A phenylalanine on one of the target's helices offers its aromatic ring to the binder, in a site that also takes in nearby strands and a loop. The target is a DUF473 domain-containing protein from Methanosarcinaceae, and the binder is a 63-residue minibinder that meets it with two helices.

Target sequence: MEYIALTGIADSVIEILKKHELRTLEIRNPQNFFGVLGLNAGDSVLLTSTSLQDLTDGTSGLIAKVIQKEISVHSFVSSNDLYIEERETLSARIQLECRHMARVRSVISNEIGKPVRVDARDISCYEAR

Starting binder: NKKKIYRILKNMLIDLFKASPKFVEKEIEDAVEEYLKGMDGDEYKKAKEEIIEAAKKYHAKKQ

A model of the two together, with the target as the first chain:
């Protein structure tokens, strides 16, 4: 089954989602942000701690359902003693419901600046409970 | 508001492609087509060129 993949998600975050089954993540990483732009409520997404560069067949991930997402502009201040610069960026908050584990069979797309897409086989939903 | 969002997306693409392991112009072109295609035609061309040149210049320095 084809999924958008979010890569480099800390193992601790994935374990919290397995344990509590519902969690909101803040996505500021640009590569993952572009993945979230391709997601809608009701879609499933693969989460992995594996980096984009290391993603391959056999990679394990957690399948979660997108419950909701919110895209927002964040302003933050970069300064030194003499100058203040206001910078703007986009971030996403995505509420995820844990579904099951999966294993990557093939990487469909891993280009920089595009949603990462994988074909994955579903495996046990009880692995981390 | 829409113009502001595209400006922010352009800058995010610059940062992303400077941080990539190598310069691949086609990857930049595809991302620009996906995320910036709603820009006015002149602004689209300028943004595309700006992203490509920023990434190319940065990667040339790394060599």
């Amino acid at each position: 089954m084809e999924y958008i993949a979010l890569t480099g998600i800390a193992d601790s975050v994935i374990e919290i989602l397995k344990k509590h089954e519902l969690r909101t993540l803040e996505i500021r990483n640009p590569q993952n942000f572009f993945g979230v732009l391709g997601l809608n409520a009701g879609d499933s997404v693969l989460l992995t701690s594996t980096s984009l560069q290391d993603l391959t067949d056999g990679t394990s991930g957690l399948i979660a359902k997108v419950i909701q997402k919110e895209i927002s502009v964040h302003s933050f201040v970069s300064s030194n003693d003499l100058y203040i610069e206001e910078r703007e960026t986009l971030s996403a908050r995505i509420q995820l419901e844990c579904r099951h584990m999966a294993r990557v069979r093939s990487v469909i797309s891993n280009e920089i600046g595009k949603p990462v897409r994988v074909d994955a086989r579903d495996i046990s939903c009880y692995e981390a409970r | 508001n829409k113009k502001k969002i595209y400006r922010i997306l352009k800058n995010m693409l610059i940062d992303l492609f400077k941080a990539s392991p190598k310069f691949v112009e086609k990857e930049i072109e595809d991302a620009v087509e996906e995320y910036l295609k709603g820009m006015d035609g002149d602004e689209y061309k300028k943004a595309k060129e700006e992203i490509i040149e920023a990434a190319k210049k940065y990667h040339a320095k790394k060599q």

Every structure and effect on binding here is computed, not measured. Replacements are always made in the binder, starting from the best design so far, and the residues they touch belong to the target.

## Round 1: R7N and F17Y

Arg7 forms a salt bridge with the target's Glu88, and Phe17 rests against Ile112. With R7N and F17Y, is it true that predicted binding weakens?

No, it stays about the same, and neither is kept. Asn7 has no steady contact, while Tyr17 still touches Ile112 and hydrogen-bonds to its backbone. The loss and gain may cancel, or both may matter little.

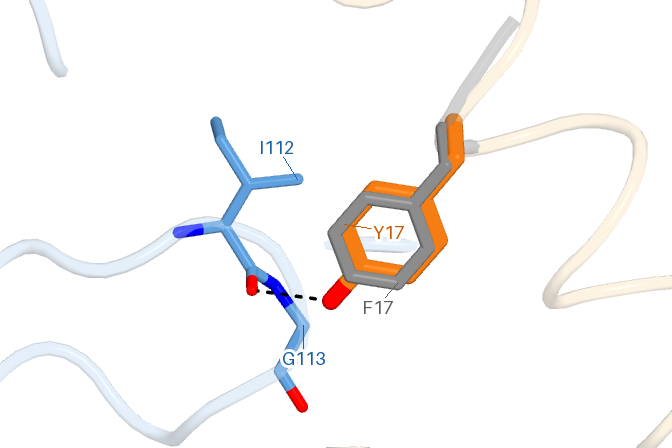
F17Y is shown with the old side chain gray, the new one orange, and target residues Ile112 and Gly113 blue. The close-ups each come from a single predicted structure, whose polar contacts are dashed; the text goes by what most predictions agree on, which may be fewer bonds.

## Round 2: I5R and D15H

Ile5 lies against Leu90 on a target strand, and Asp15 grazes Arg87. How do I5R and D15H alter the interaction?

The predicted interaction is diminished, and both are dropped. The binder cannot be placed reliably, though a charged arginine plausibly suits Leu90 poorly.

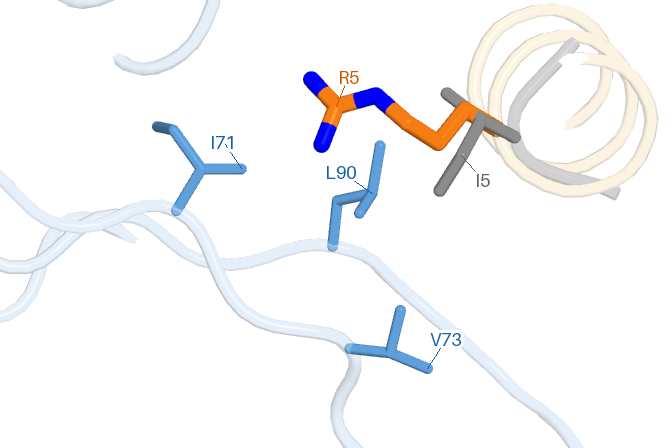
I5R is shown with target residues Ile71, Val73 and Leu90.

## Round 3: I5N and I8L

Ile5 touches the target's Leu90, while Ile8 spans Val73, Glu88, Thr89 and Leu90. What effect do I5N and I8L have?

The computed effect is roughly neutral, and neither is kept. The variant's position is uncertain, so contacts cannot explain this tolerance.

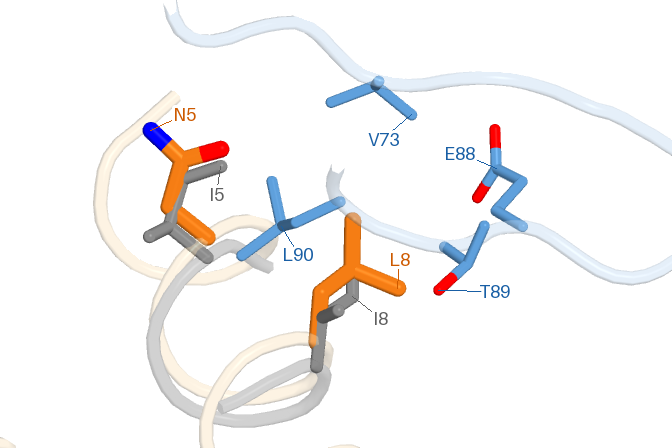
I8L and I5N appear beside target residues Val73, Glu88, Thr89 and Leu90.

## Round 4: K4R and S20A

Lys4 pairs with the target's Glu88, and Ser20, in a binder loop, touches Ile112. Where does the variant with K4R and S20A stand against the best design so far?

It is ahead in predicted binding, and both replacements carry forward. Arg4 keeps the salt bridge and Ala20 still meets Ile112, so the contacts reveal neither the cause nor which replacement helps.

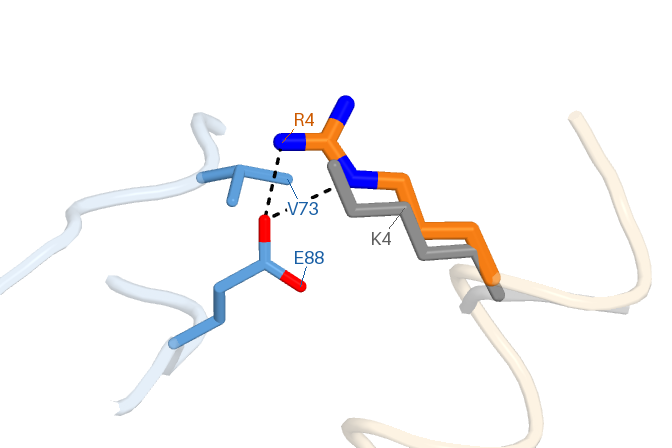
K4R is shown with target residues Val73 and Glu88.

## Round 5: I8K and L16F

Ile8 covers the target's strands, and Leu16 nestles among Pro30, Gln31, Phe34 and Ile112. Is it true that I8K and L16F weaken predicted binding?

Yes, greatly, and both are discarded. No reliable bound arrangement emerges. Lysine may bury a charge, phenylalanine may crowd its neighbours, or both.

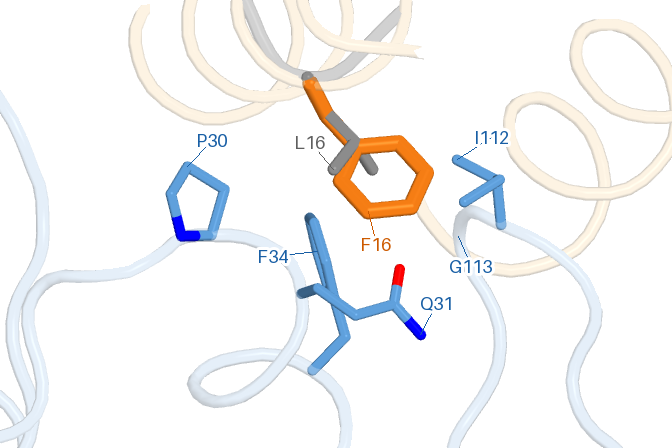
L16F is laid onto the earlier design's pose, beside target residues Pro30, Gln31, Phe34 and Ile112.

## Round 6: L13R and E27L

Leu13 leans on the target's Phe34, and Glu27 brushes Glu111 and Ile112. How do L13R and E27L change the interaction?

The modelled interaction is sharply diminished, so neither stays. The binder's placement is uncertain, but losing a compact hydrophobic partner for Phe34 could be costly.

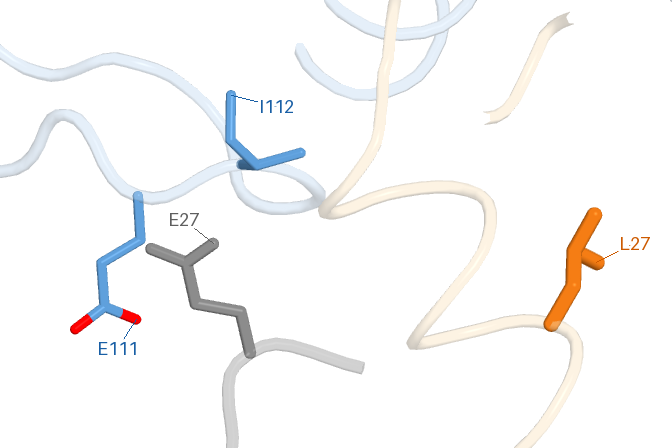
E27L is overlaid on the earlier design's pose, near target residues Glu111 and Ile112.

## Round 7: L13F and E27F

L13F and E27F put aromatic rings at those same positions, by the target's Phe34 and its Glu111 and Ile112. How would you characterise their effect?

It is very unfavourable to predicted binding, and both are rejected. There is no dependable structure, but the two rounds suggest that Leu13's shape, Glu27's polarity, or both matter.

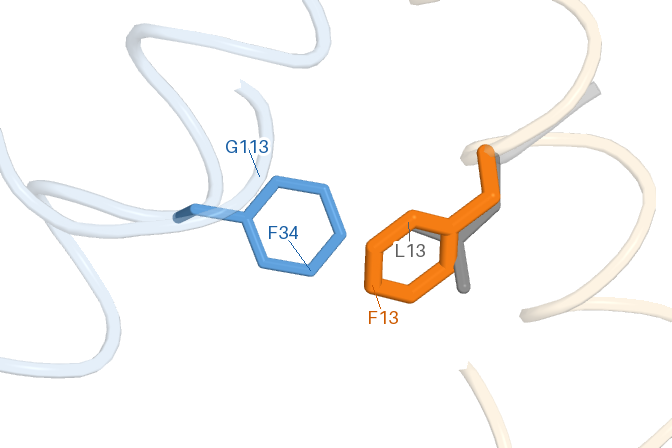
L13F appears with target residues Phe34 and Gly113.

## Round 8: L9F and L16V

Leu9 bridges the target's Phe34 and Leu90, while Leu16 meets Pro30, Gln31, Phe34 and Ile112. Where do L9F and L16V leave the binder?

It falls behind in predicted binding, and neither is kept. Phe9 touches Leu37 and Leu90, and Val16 reaches only Pro30. The binder's Met12 gains contact with Pro30, but its Asp30 loses a salt bridge to Lys114. Both replaced positions let go of Phe34, which may explain the decline.

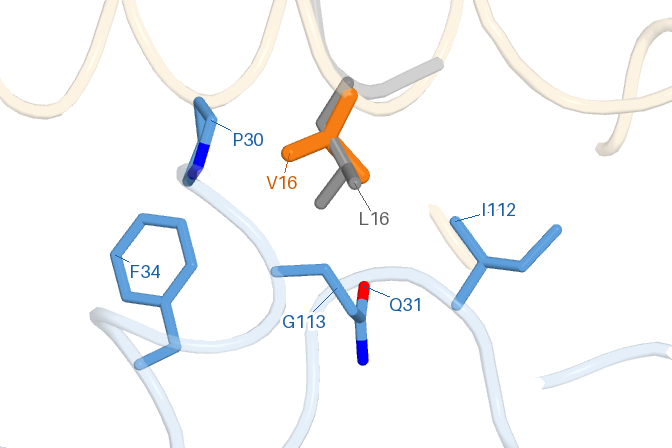
L16V is shown among target residues Pro30, Gln31, Phe34 and Ile112.

## Round 9: R4V and Y35L

Arg4 pairs with the target's Glu88, and Tyr35 lies against Phe34 and Leu37. Is the binder expected to hold less well with R4V and Y35L?

Yes, far less well, and both are dropped. The bound position is unclear. Valine cannot form the salt bridge, though the smaller side chain at 35 may also contribute.

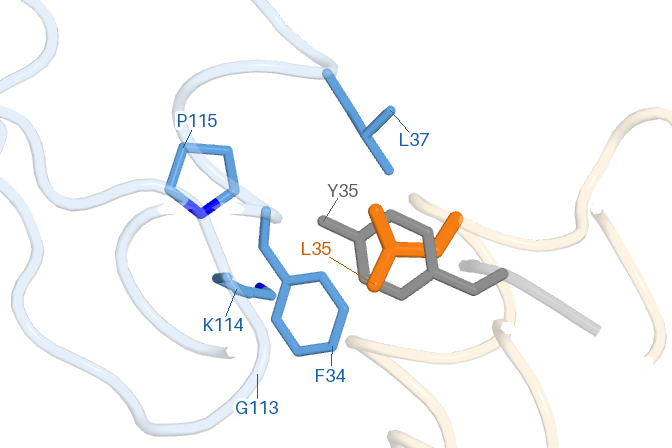
Y35L appears with target residues Phe34, Leu37 and Gly113.

## Round 10: R4Y and L16Q

Arg4 offers a positive charge to the target's Glu88, and Leu16 a nonpolar surface to Pro30, Phe34 and Ile112. What do R4Y and L16Q do to the interaction?

They greatly diminish it in the prediction, and neither stays. With no trustworthy placement, lost charge pairing and lost hydrophobic packing are only possible causes.

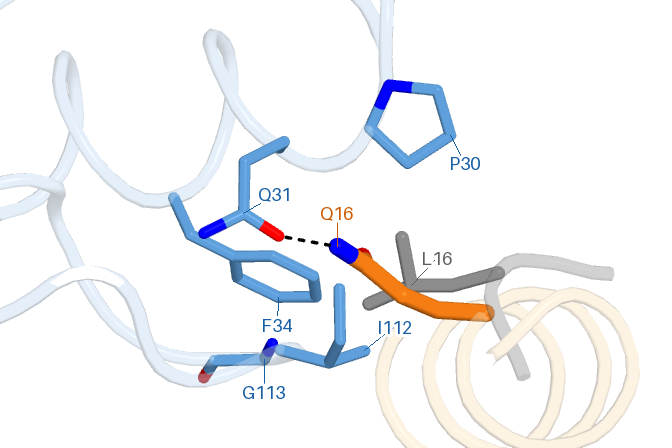
L16Q is shown among target residues Pro30, Gln31, Phe34 and Ile112.

## Round 11: L9M and L16Q

Leu9 and Leu16 both touch the target's Phe34, with Leu9 also reaching Leu90. What is the effect of L9M with L16Q?

It is unfavourable: predicted binding suffers, and the pair is dropped. Met9 touches only Leu90, while Gln16 meets Pro30 and Phe34 and hydrogen-bonds to Gln31. Elsewhere in the binder, Met12 gains Phe34, Tyr35 gains Gly113, and Ala20 loses Ile112. The hydrogen bond may not repay the loss of leucine's fit.

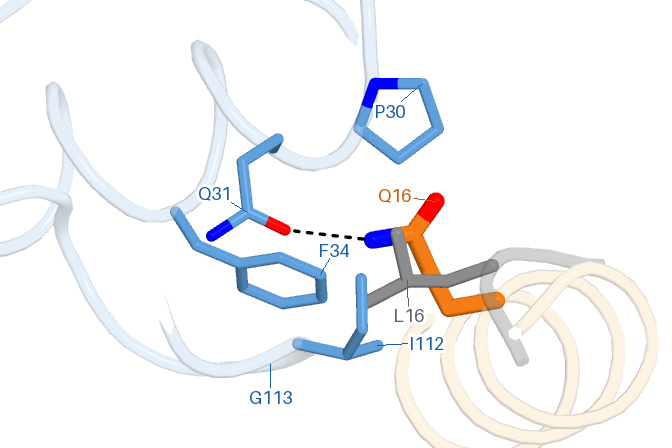
L16Q appears beside target residues Pro30, Gln31, Phe34 and Ile112.

## Round 12: I8Y and D30Y

Ile8 sits on the target's strands, and Asp30 pairs with Lys114 near the like-charged Glu111. Where does the variant with I8Y and D30Y stand?

It is far behind in computed binding and is set aside. Its placement is unreliable, but tyrosine may be too bulky at 8, and it removes the charge at 30.

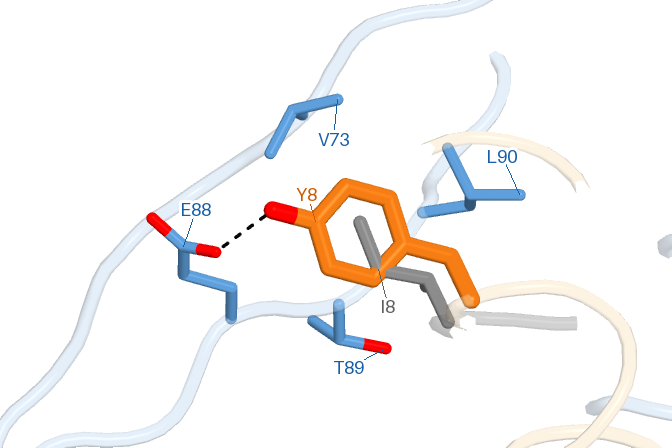
I8Y is shown with target residues Val73, Glu88, Thr89 and Leu90.

## Round 13: L9M and Y35Q

Leu9 contacts the target's Phe34 and Leu90, and Tyr35 contacts Phe34 and Leu37. Is it true that L9M and Y35Q weaken predicted binding?

No, it becomes far stronger, and both carry forward. Met9 lies against Phe34 and Leu37, while Gln35 touches Phe34 and hydrogen-bonds to the backbone of Gly113. The binder's Glu34 takes over the Lys114 salt bridge from Asp30, its Met12 gains Pro30, and its Ala20 eases away from Ile112.

Flexible methionine may cover Leu37 in tyrosine's place while glutamine secures the target's loop. Neither replacement is tested alone, so the credit belongs to the pair.

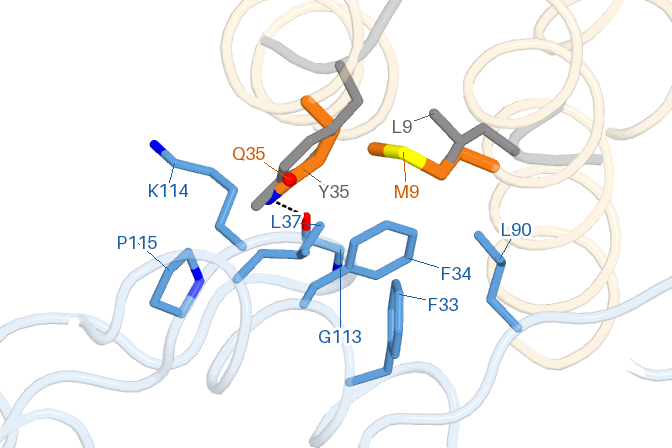
Y35Q and L9M appear with target residues Phe34, Leu37, Leu90, Gly113 and Lys114.

## Round 14: I8L and A20T

Ile8 spans the target's strands, and Ala20 now only skims Ile112. How do I8L and A20T alter the interaction?

They leave the predicted interaction about the same, and neither is kept. Leu8 holds Val73, Glu88 and Leu90 but loses Thr89, while Thr20 settles against Ile112. Leucine's similar size and hydrophobicity probably make it an adequate substitute.

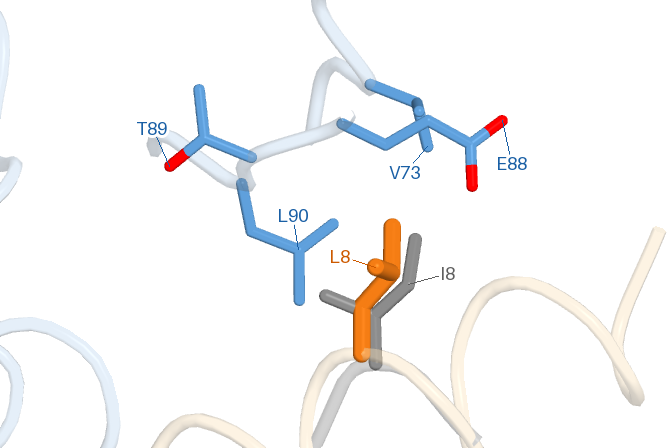
I8L is shown beside target residues Val73, Glu88, Thr89 and Leu90.

## Round 15: F17K and E34R

Phe17 rests on the target's Ile112, and the binder's Glu34 pairs with Lys114. What effect do F17K and E34R have?

Predicted binding suffers badly, and both are rejected. No dependable arrangement is found, but arginine may repel Lys114, and lysine may cover Ile112 poorly.

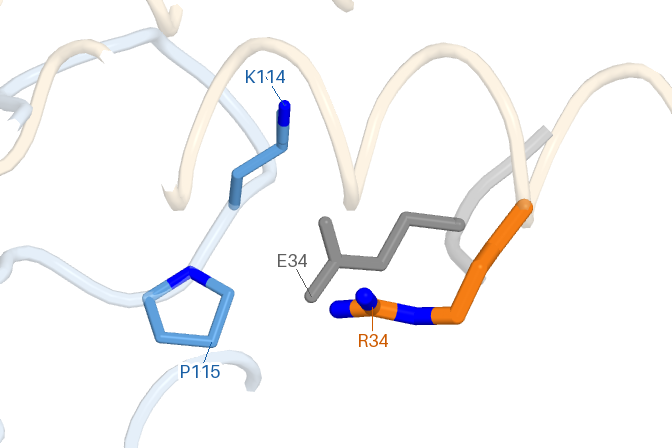
E34R is laid onto the earlier design's pose, near target residues Lys114 and Pro115.

## Round 16: R4H and A20S

Arg4 touches the target's Val73 and pairs with Glu88, while Ala20 grazes Ile112. Where do R4H and A20S place the binder?

It is about level with the best design so far in predicted binding, and neither is adopted. His4 hydrogen-bonds to Glu88, perhaps standing in for the salt bridge, and Ser20 remains at the fringe of Ile112.

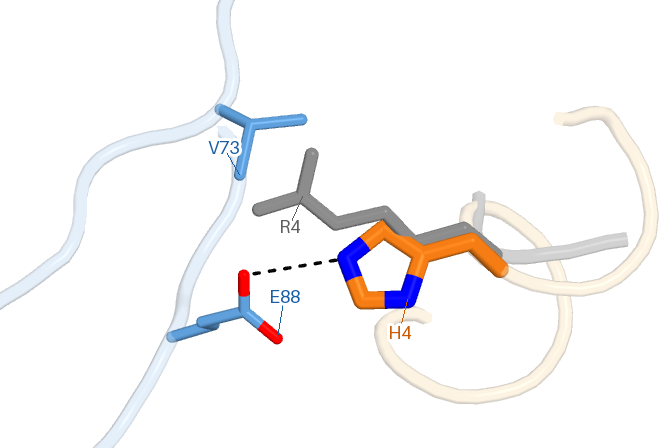
R4H appears with target residues Val73 and Glu88.

## What this target wants

The best design overall comes from round 13. It carries K4R, L9M, S20A and Y35Q, has a confidently modelled interface, and is predicted to bind far better than the start.

Final binder: NKKRIYRIMKNMLIDLFKAAPKFVEKEIEDAVEEQLKGMDGDEYKKAKEEIIEAAKKYHAKKQ

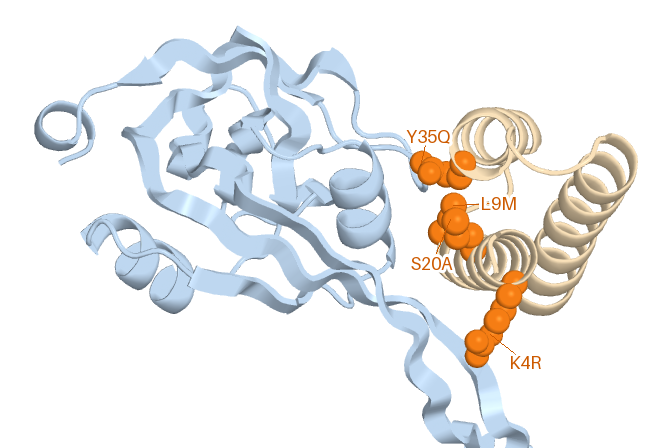
The final complex shows the target in pale blue and the binder in pale orange, with side chains that differ from the start as orange spheres.

The predictions favor a hydrophobic face on the binder's first helix. Met9, Met12, Leu13 and Leu16 surround the target's Phe34, Ile5 and Ile8 cover Leu90, and an aromatic residue at 17 meets Ile112. Position 8 appears to accept isoleucine or leucine, whereas every variant that replaces Leu16 fares worse.

Around this core, they favor polar partners: arginine or perhaps histidine at 4 for the target's Glu88, and acidic residues at 15 and 34 for Arg87 and Lys114. Glutamine at 35, in company with Met9, suits the backbone of the target's Gly113. Binder position 20 seems to tolerate several small side chains.

Because replacements come in pairs, the warnings are inferences. The predictions argue against positive charges or added aromatic bulk in the hydrophobic face, hydrophobic replacements at binder positions 4, 27 and 30, and a positive charge facing the target's Lys114.